User: Methionine recurs all over the site I want to bind, on a DUF2147 domain-containing protein from Rhodoblastus. How does my 88-residue minibinder meet it?

Target: MKRNYWAALVAASGIALTIAAPAAWATEIAGDYTRPNGDKARVSVSDGKLYCKIVSGSQPGFEMCHGMEKTGAGIWQGGQMKHPSMPGMMTFNGTVTATASGLSIKGCAVGQSMCDAENWARN

Starting binder: EEIIEEIFRFFMEWFEELDELAKNNNGRVSRREARRLARKMLRDFREFYLEIMRRLEEEGASEEEREEIERMMLQMLRFFMRQLRKAQ

Computed backbone of the complex, before any changes:
């Protein structure tokens, strides 16, 4: 009886812990997305930092995310977020969070206040 | 450059004032407070806008540059008014 418990625990632990979930999340968030307004956006991860830009729509080439740091599983943050409907010098405290259907992107003008957020759907 | 920084400061001060008022009331601003704040903001914005446009012309800014600055100022004003409505 005690041997069956040990065998079951080892098998479950070994399989679940050896999956490269953190690396899969970093790779998974990179890709192409659709914004609520229909724009197409591309998310990339370079040197462990997250970038995103509009690739088609009203402002192709506009960079919304620049050099965001990973602060948790599926969570990136940075203070250099920009929005295409705002002046280019205005930066937001940004949070990008991986979701089941894509990602959530939020920008706040004053600390974590005066925020706007939207969801991008994975293409 | 210096003018753009002044525009940013003008709006950031208004953003912070709205945040402070809402923070003291569970993230909400009463309809009366929202109307008062909107009227005060629009009055101060009009005066600030006219001064910015005057300074741009005195410094020799092109019509295109002045229109771009105007667009920036209106974008930030619309953002403030949207946040004010959301706080009601």
């Amino acid at each position: 009886m005690k041997r069956n418990y040990w065998a079951a625990l080892v098998a479950a632990s070994g399989i679940a812990l050896t999956i490269a979930a953190p690396a899969a999340w970093a790779t998974e968030i990179a890709g192409d997305y659709t914004r609520p307004n229909g724009d197409k956006a591309r998310v990339s991860v370079s040197d462990g930092k997250l970038y995103c830009k509009i690739v088609s729509g009203s402002q192709p080439g506009f960079e919304m995310c620049h050099g965001m740091e990973k602060t948790g599983a599926g969570i990136w943050q940075g203070g250099q977020m920009k929005h295409p409907s705002m002046p280019g010098m205005m930066t937001f405290n940004g949070t990008v969070t991986a979701t089941a259907s894509g990602l959530s992107i939020k920008g706040c003008a004053v600390g974590q206040s005066m925020c706007d957020a939207e969801n991008w759907a994975r293409n | 450059e210096e003018i753009i920084e002044e525009i940013f400061r003008f709006f950031m001060e208004w953003f912070e004032e709205l945040d402070e008022l809402a923070k003291n009331n569970n993230g909400r601003v009463s309809r009366r407070e929202a109307r008062r704040l909107a009227r005060k903001m629009l009055r101060d914005f009009r005066e600030f806008y006219l001064e910015i446009m005057r300074r741009l012309e005195e410094e020799g800014a092109s019509e295109e540059e002045r229109e771009e600055i105007e667009r920036m100022m209106l974008q930030m004003l619309r953002f403030f008014m949207r946040q004010l409505r959301k706080a009601q």

Reply: Binder helices 1 and 3 lie against loops carrying the target's M86, M89, M90 and M114, while binder R82 and K86 form salt bridges with target D116, on a strand. Every structure and effect on binding here is computed, not measured.

User: Would the F15L design bind more weakly than the starting binder, or more strongly?

Reply: More strongly, by prediction, so it becomes the current lead. In helix 1, phenylalanine touches target M90 and M114, whereas leucine keeps only M114. Binder L18 now reaches M114, and F79 shifts from M114 to M90, though Q75 loses target M86. The smaller side chain may let its neighbours settle better.

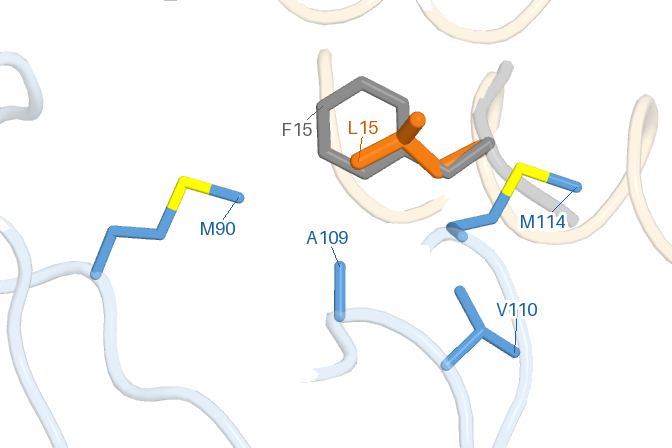
F15L, with the old side chain gray, the new one orange and target M90, A109, V110 and M114 blue. Throughout, dashed lines are the polar contacts of just the one model drawn; a bond that most other predictions lack is treated as absent in the text.

User: Is L18Q/N26G worth synthesizing for tighter binding?

Reply: No, it is predicted to bind far worse, with no reliable pose. Binder L18 rests against target M114, while loop residue N26 has no steady contact. Polar glutamine may suit that methionine poorly, but glycine could also loosen the loop.

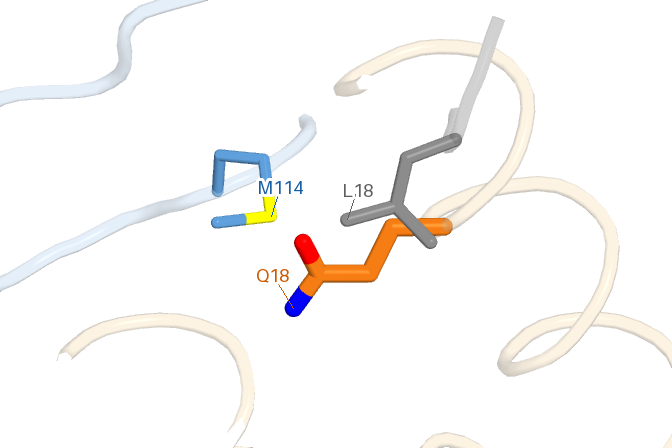
L18Q beside target M114.

User: Suppose L18I is introduced. What happens to binding?

Reply: It is expected to weaken sharply, and the binder cannot be placed confidently. Isoleucine is also hydrophobic but branches nearer the backbone, so the fit against target M114, or the helix itself, may depend on leucine's shape.

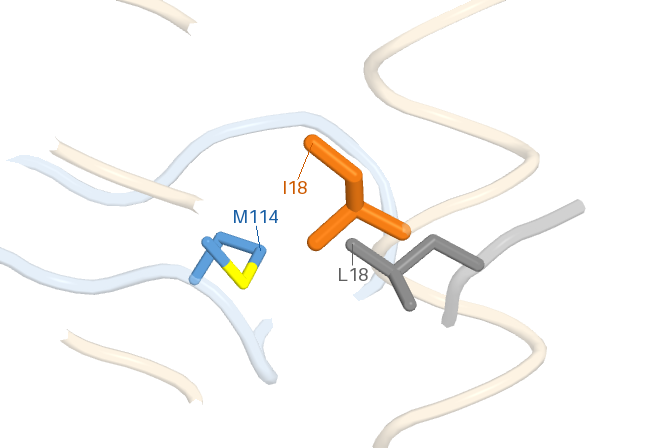
L18I beside target M114.

User: Does L15K/D19R damage the interface?

Reply: Yes, predicted binding suffers badly. In the current lead, binder L15 touches target M114, and D19 touches V110 and hydrogen-bonds to S113. No dependable pose remains, perhaps because long, positive side chains suit this largely nonpolar patch poorly.

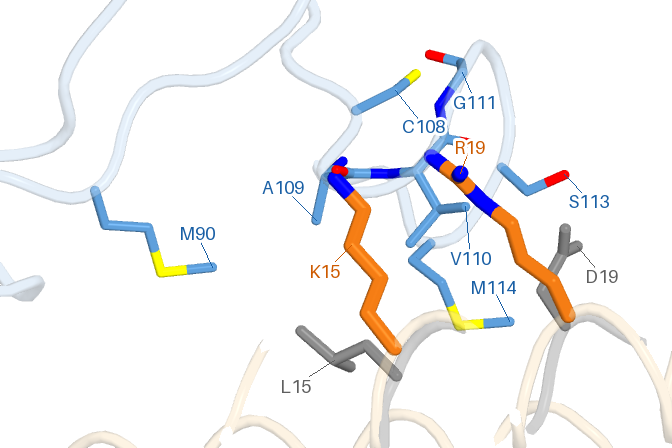
L15K/D19R laid onto the current lead's pose, near target V110, S113 and M114.

User: I'm planning to introduce F8M. What happens?

Reply: Computed binding stays put, so the current lead keeps F8. Either helix 1 side chain lies against target M89 and M90, and binder M76 gains contact with M90. Methionine seems an adequate nonpolar substitute here.

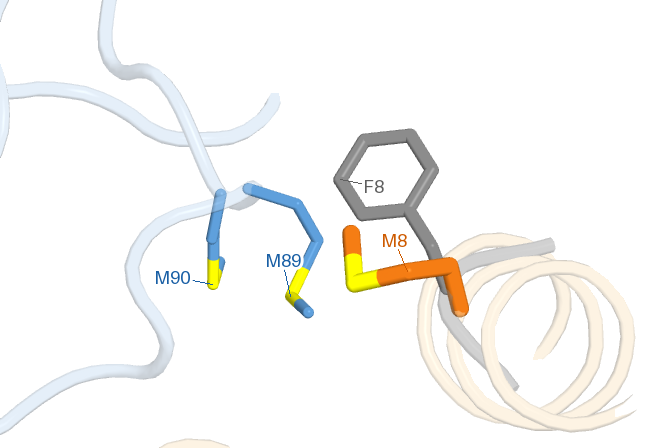
F8M beside target M89 and M90.

User: Does F79M/Q83R reduce affinity?

Reply: Yes, predicted affinity falls steeply, leaving the pose uncertain. On helix 3, F79 nestles among target M86, M90, F92 and A109, and Q83 touches M114. Losing the ring may leave a gap, though the arginine could also be responsible.

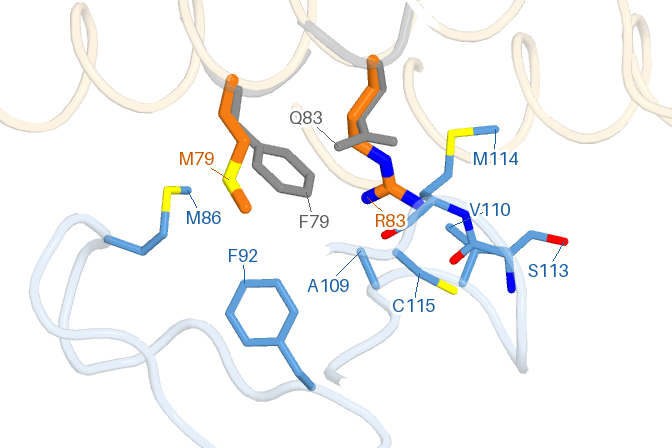
F79M/Q83R laid onto the current lead's pose, near target M86, F92, A109 and M114.

User: Would E5R/E16D bind more weakly than the current lead, or more strongly?

Reply: More weakly, the prediction says. On helix 1, E5 only grazes target M89, and E16 leans on V110. Aspartate has less reach and arginine reverses a charge, but without a trustworthy pose the cause stays open.

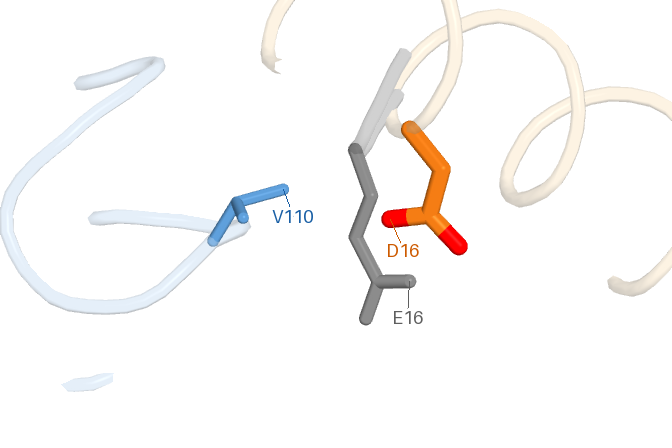
E16D beside target V110.

User: Is L15R/E16L worth making?

Reply: No, it is expected to bind far worse. Binder L15 and E16 touch target M114 and V110 respectively, and the new design has no convincing placement. A charge at position 15 is again a suspect, although it comes with another replacement.

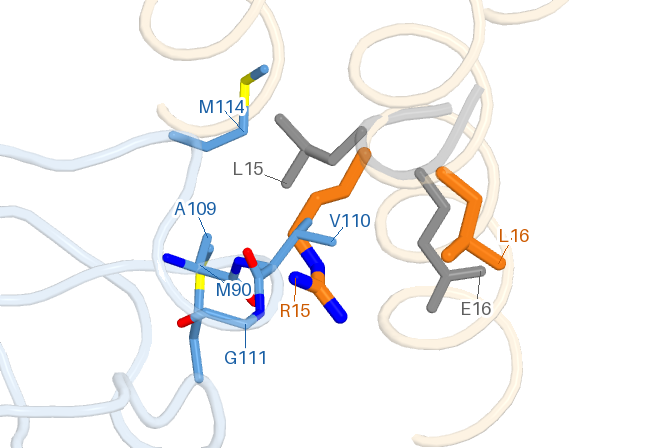
L15R/E16L laid onto the current lead's pose, near target V110 and M114.

User: Suppose L15E goes in alone. What follows?

Reply: Modelled binding weakens greatly, with no clear pose. Leucine's nonpolar contact with target M114 is probably hard to replace with a charged group, which must shed water to be buried. That would fit the lysine and arginine designs too.

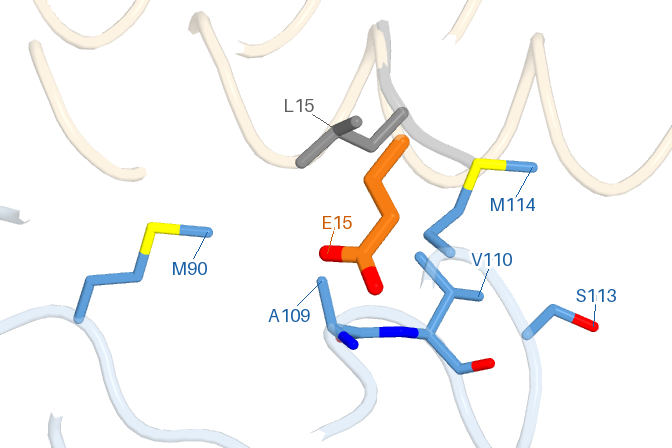
L15E laid onto the current lead's pose, near target M90, V110 and M114.

User: Can you tell me whether L18F/F79R harms the interface?

Reply: Yes, predicted binding suffers severely, and the pose is unresolved. Arginine would bring a charge into the hydrophobic cluster around target F92, where binder F79 sits, and phenylalanine at binder position 18 might crowd target M114. Either could account for it.

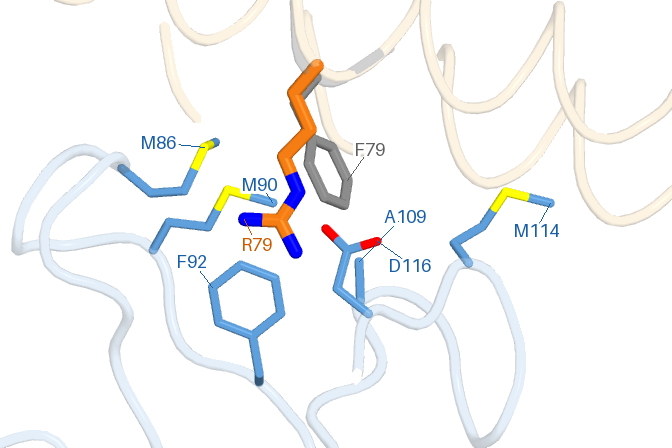
F79R laid onto the current lead's pose, near target M86, M90, F92 and A109.

User: If I introduce K86E, what does binding do?

Reply: It is predicted to decrease. K86, on helix 3, forms a salt bridge with target D116 and a hydrogen bond to the C115 backbone. Glutamate yields no reliable pose, plausibly because D116 repels it.

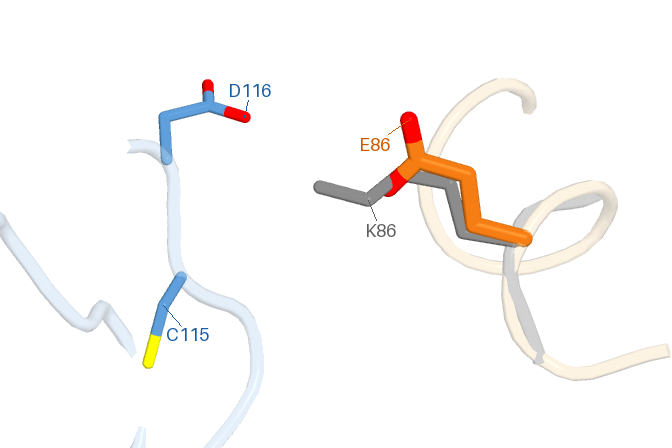
K86E beside target C115 and D116.

User: Does E5D/K86L lower affinity?

Reply: No, computed affinity seems steady, and the current lead stands. Binder D5 loses a faint touch on target M89, and L86 merely brushes C115, giving up both polar bonds. Meanwhile binder Q75 gains target M86, and M76 gains M90. The salt bridge looks dispensable, or that packing compensates.

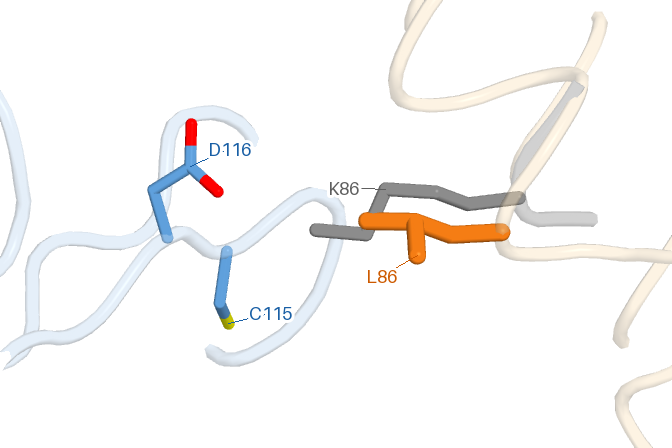
K86L beside target C115 and D116.

User: Would I4V/E16A bind more weakly or more strongly?

Reply: Probably neither; the predictions are roughly equal, so the pair is not kept. In helix 1, valine preserves isoleucine's contact with target M89, while alanine barely reaches V110. Both positions seem to tolerate some trimming.

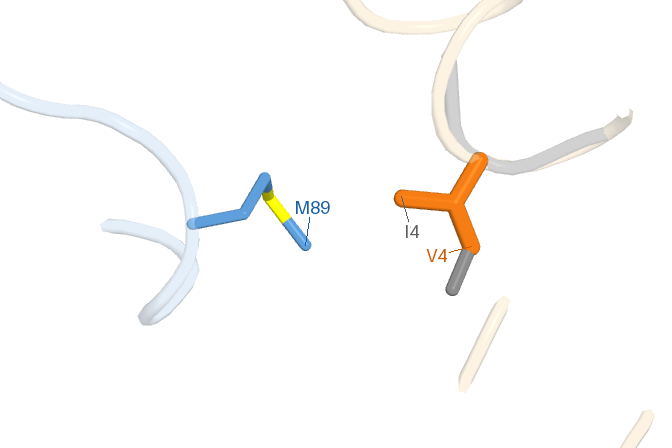
I4V beside target M89, with the old binder laid onto the new pose.

User: Is E16K/M72E worth synthesizing?

Reply: Yes, it is predicted to bind better and becomes the current lead. Binder K16 still touches target V110, E72 on helix 3 still touches P87, and M76 gains M90. Such similar contacts do not reveal which replacement helps.

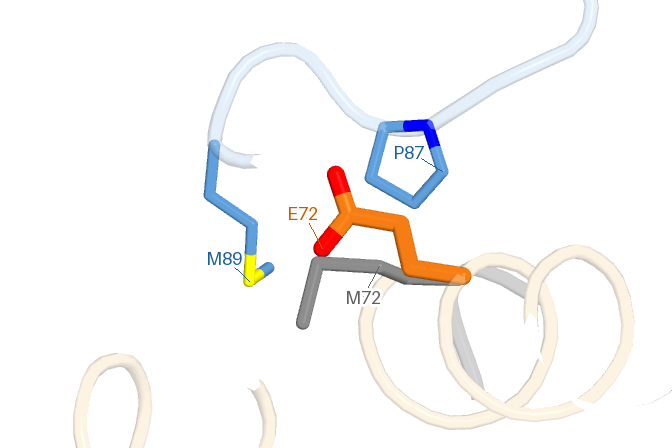
M72E beside target P87 and M89.

User: Suppose E72M restores the methionine. What happens?

Reply: Binding is expected to weaken, so E72 stays. Either residue touches target P87, but binder D19 loses V110. This isolates a benefit from glutamate in this setting, though the local contacts do not explain it.

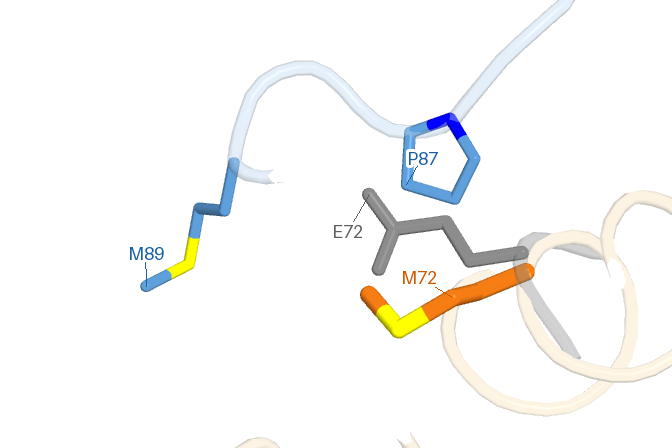
E72M beside target P87 and M89.

User: Does I4E damage the interface?

Reply: No, modelled binding benefits, making this the current lead. Binder E4 touches target M89 as isoleucine does, so the contacts give no clear reason. Near the start of helix 1, its carbons may pack while its charge stays in water.

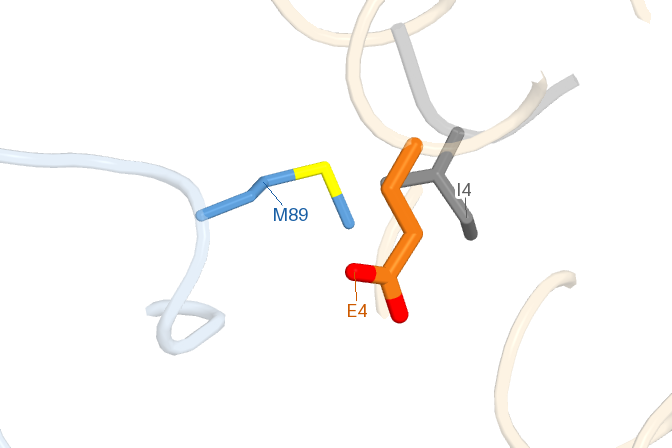
I4E beside target M89.

User: I'm planning D19A/E72M. What happens to binding?

Reply: Predicted binding increases, and both replacements enter the current lead. Binder A19 gives up the hydrogen bond to target S113, keeps V110 and gains M114, while M72 adds M89 to its P87 contact. Since E72M alone is unfavorable, alanine's nonpolar fit is the likelier cause, but E4 is now present too, so the credit is uncertain.

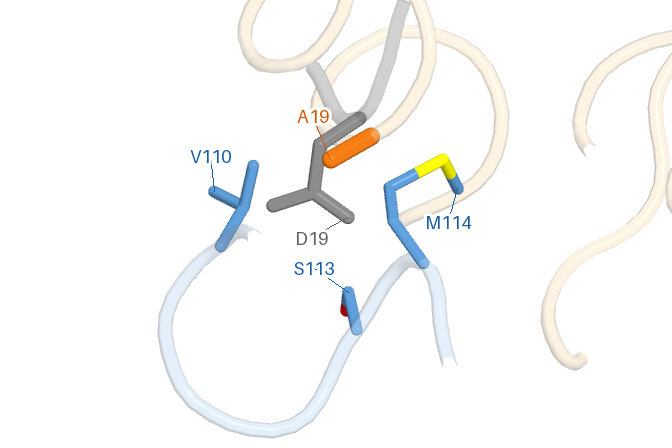
D19A beside target V110, S113 and M114.

User: Which design is best overall?

Reply: The one carrying I4E/F15L/E16K/D19A, with position 72 back at methionine. It is predicted to bind far better than the start, with a confidently modelled interface.

Its sequence: EEIEEEIFRFFMEWLKELAELAKNNNGRVSRREARRLARKMLRDFREFYLEIMRRLEEEGASEEEREEIERMMLQMLRFFMRQLRKAQ

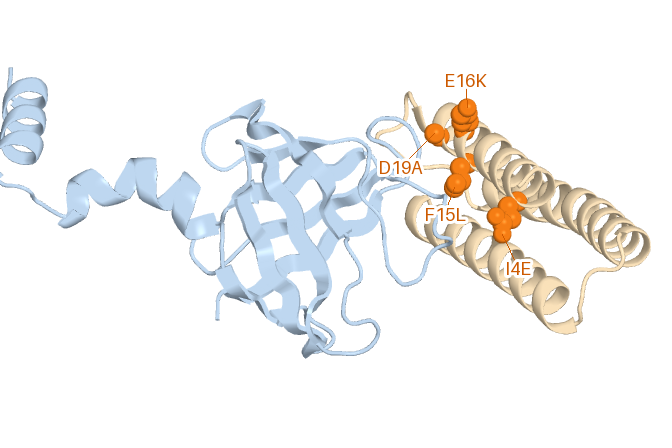
The whole final complex, with the target pale blue, the binder pale orange and side chains that differ from the start as orange spheres.

User: What does this target want from a binder?

Reply: The predictions favor well-fitted nonpolar side chains against its methionines. On binder helix 1, that means leucines at 15 and 18 against target M114, probably alanine at 19, and phenylalanine or methionine at 8 against M89 and M90.

On helix 3, they favor keeping F79 among target M86, M90, F92 and A109, and Q83 beside M114, C115 and D116, although neither is replaced alone. Binder Q75 and M76 cover target P87, and R82 pairs with D116, but these three are never varied. K86 also pairs with D116, though leucine appears tolerable there.

Binder positions 4, 16 and 72 can accept charge, with E4 and K16 in the best design. The predictions argue against charge at 15, isoleucine at 18 and glutamate at 86, and less certainly against other replacements of L18 or losing the ring at 79.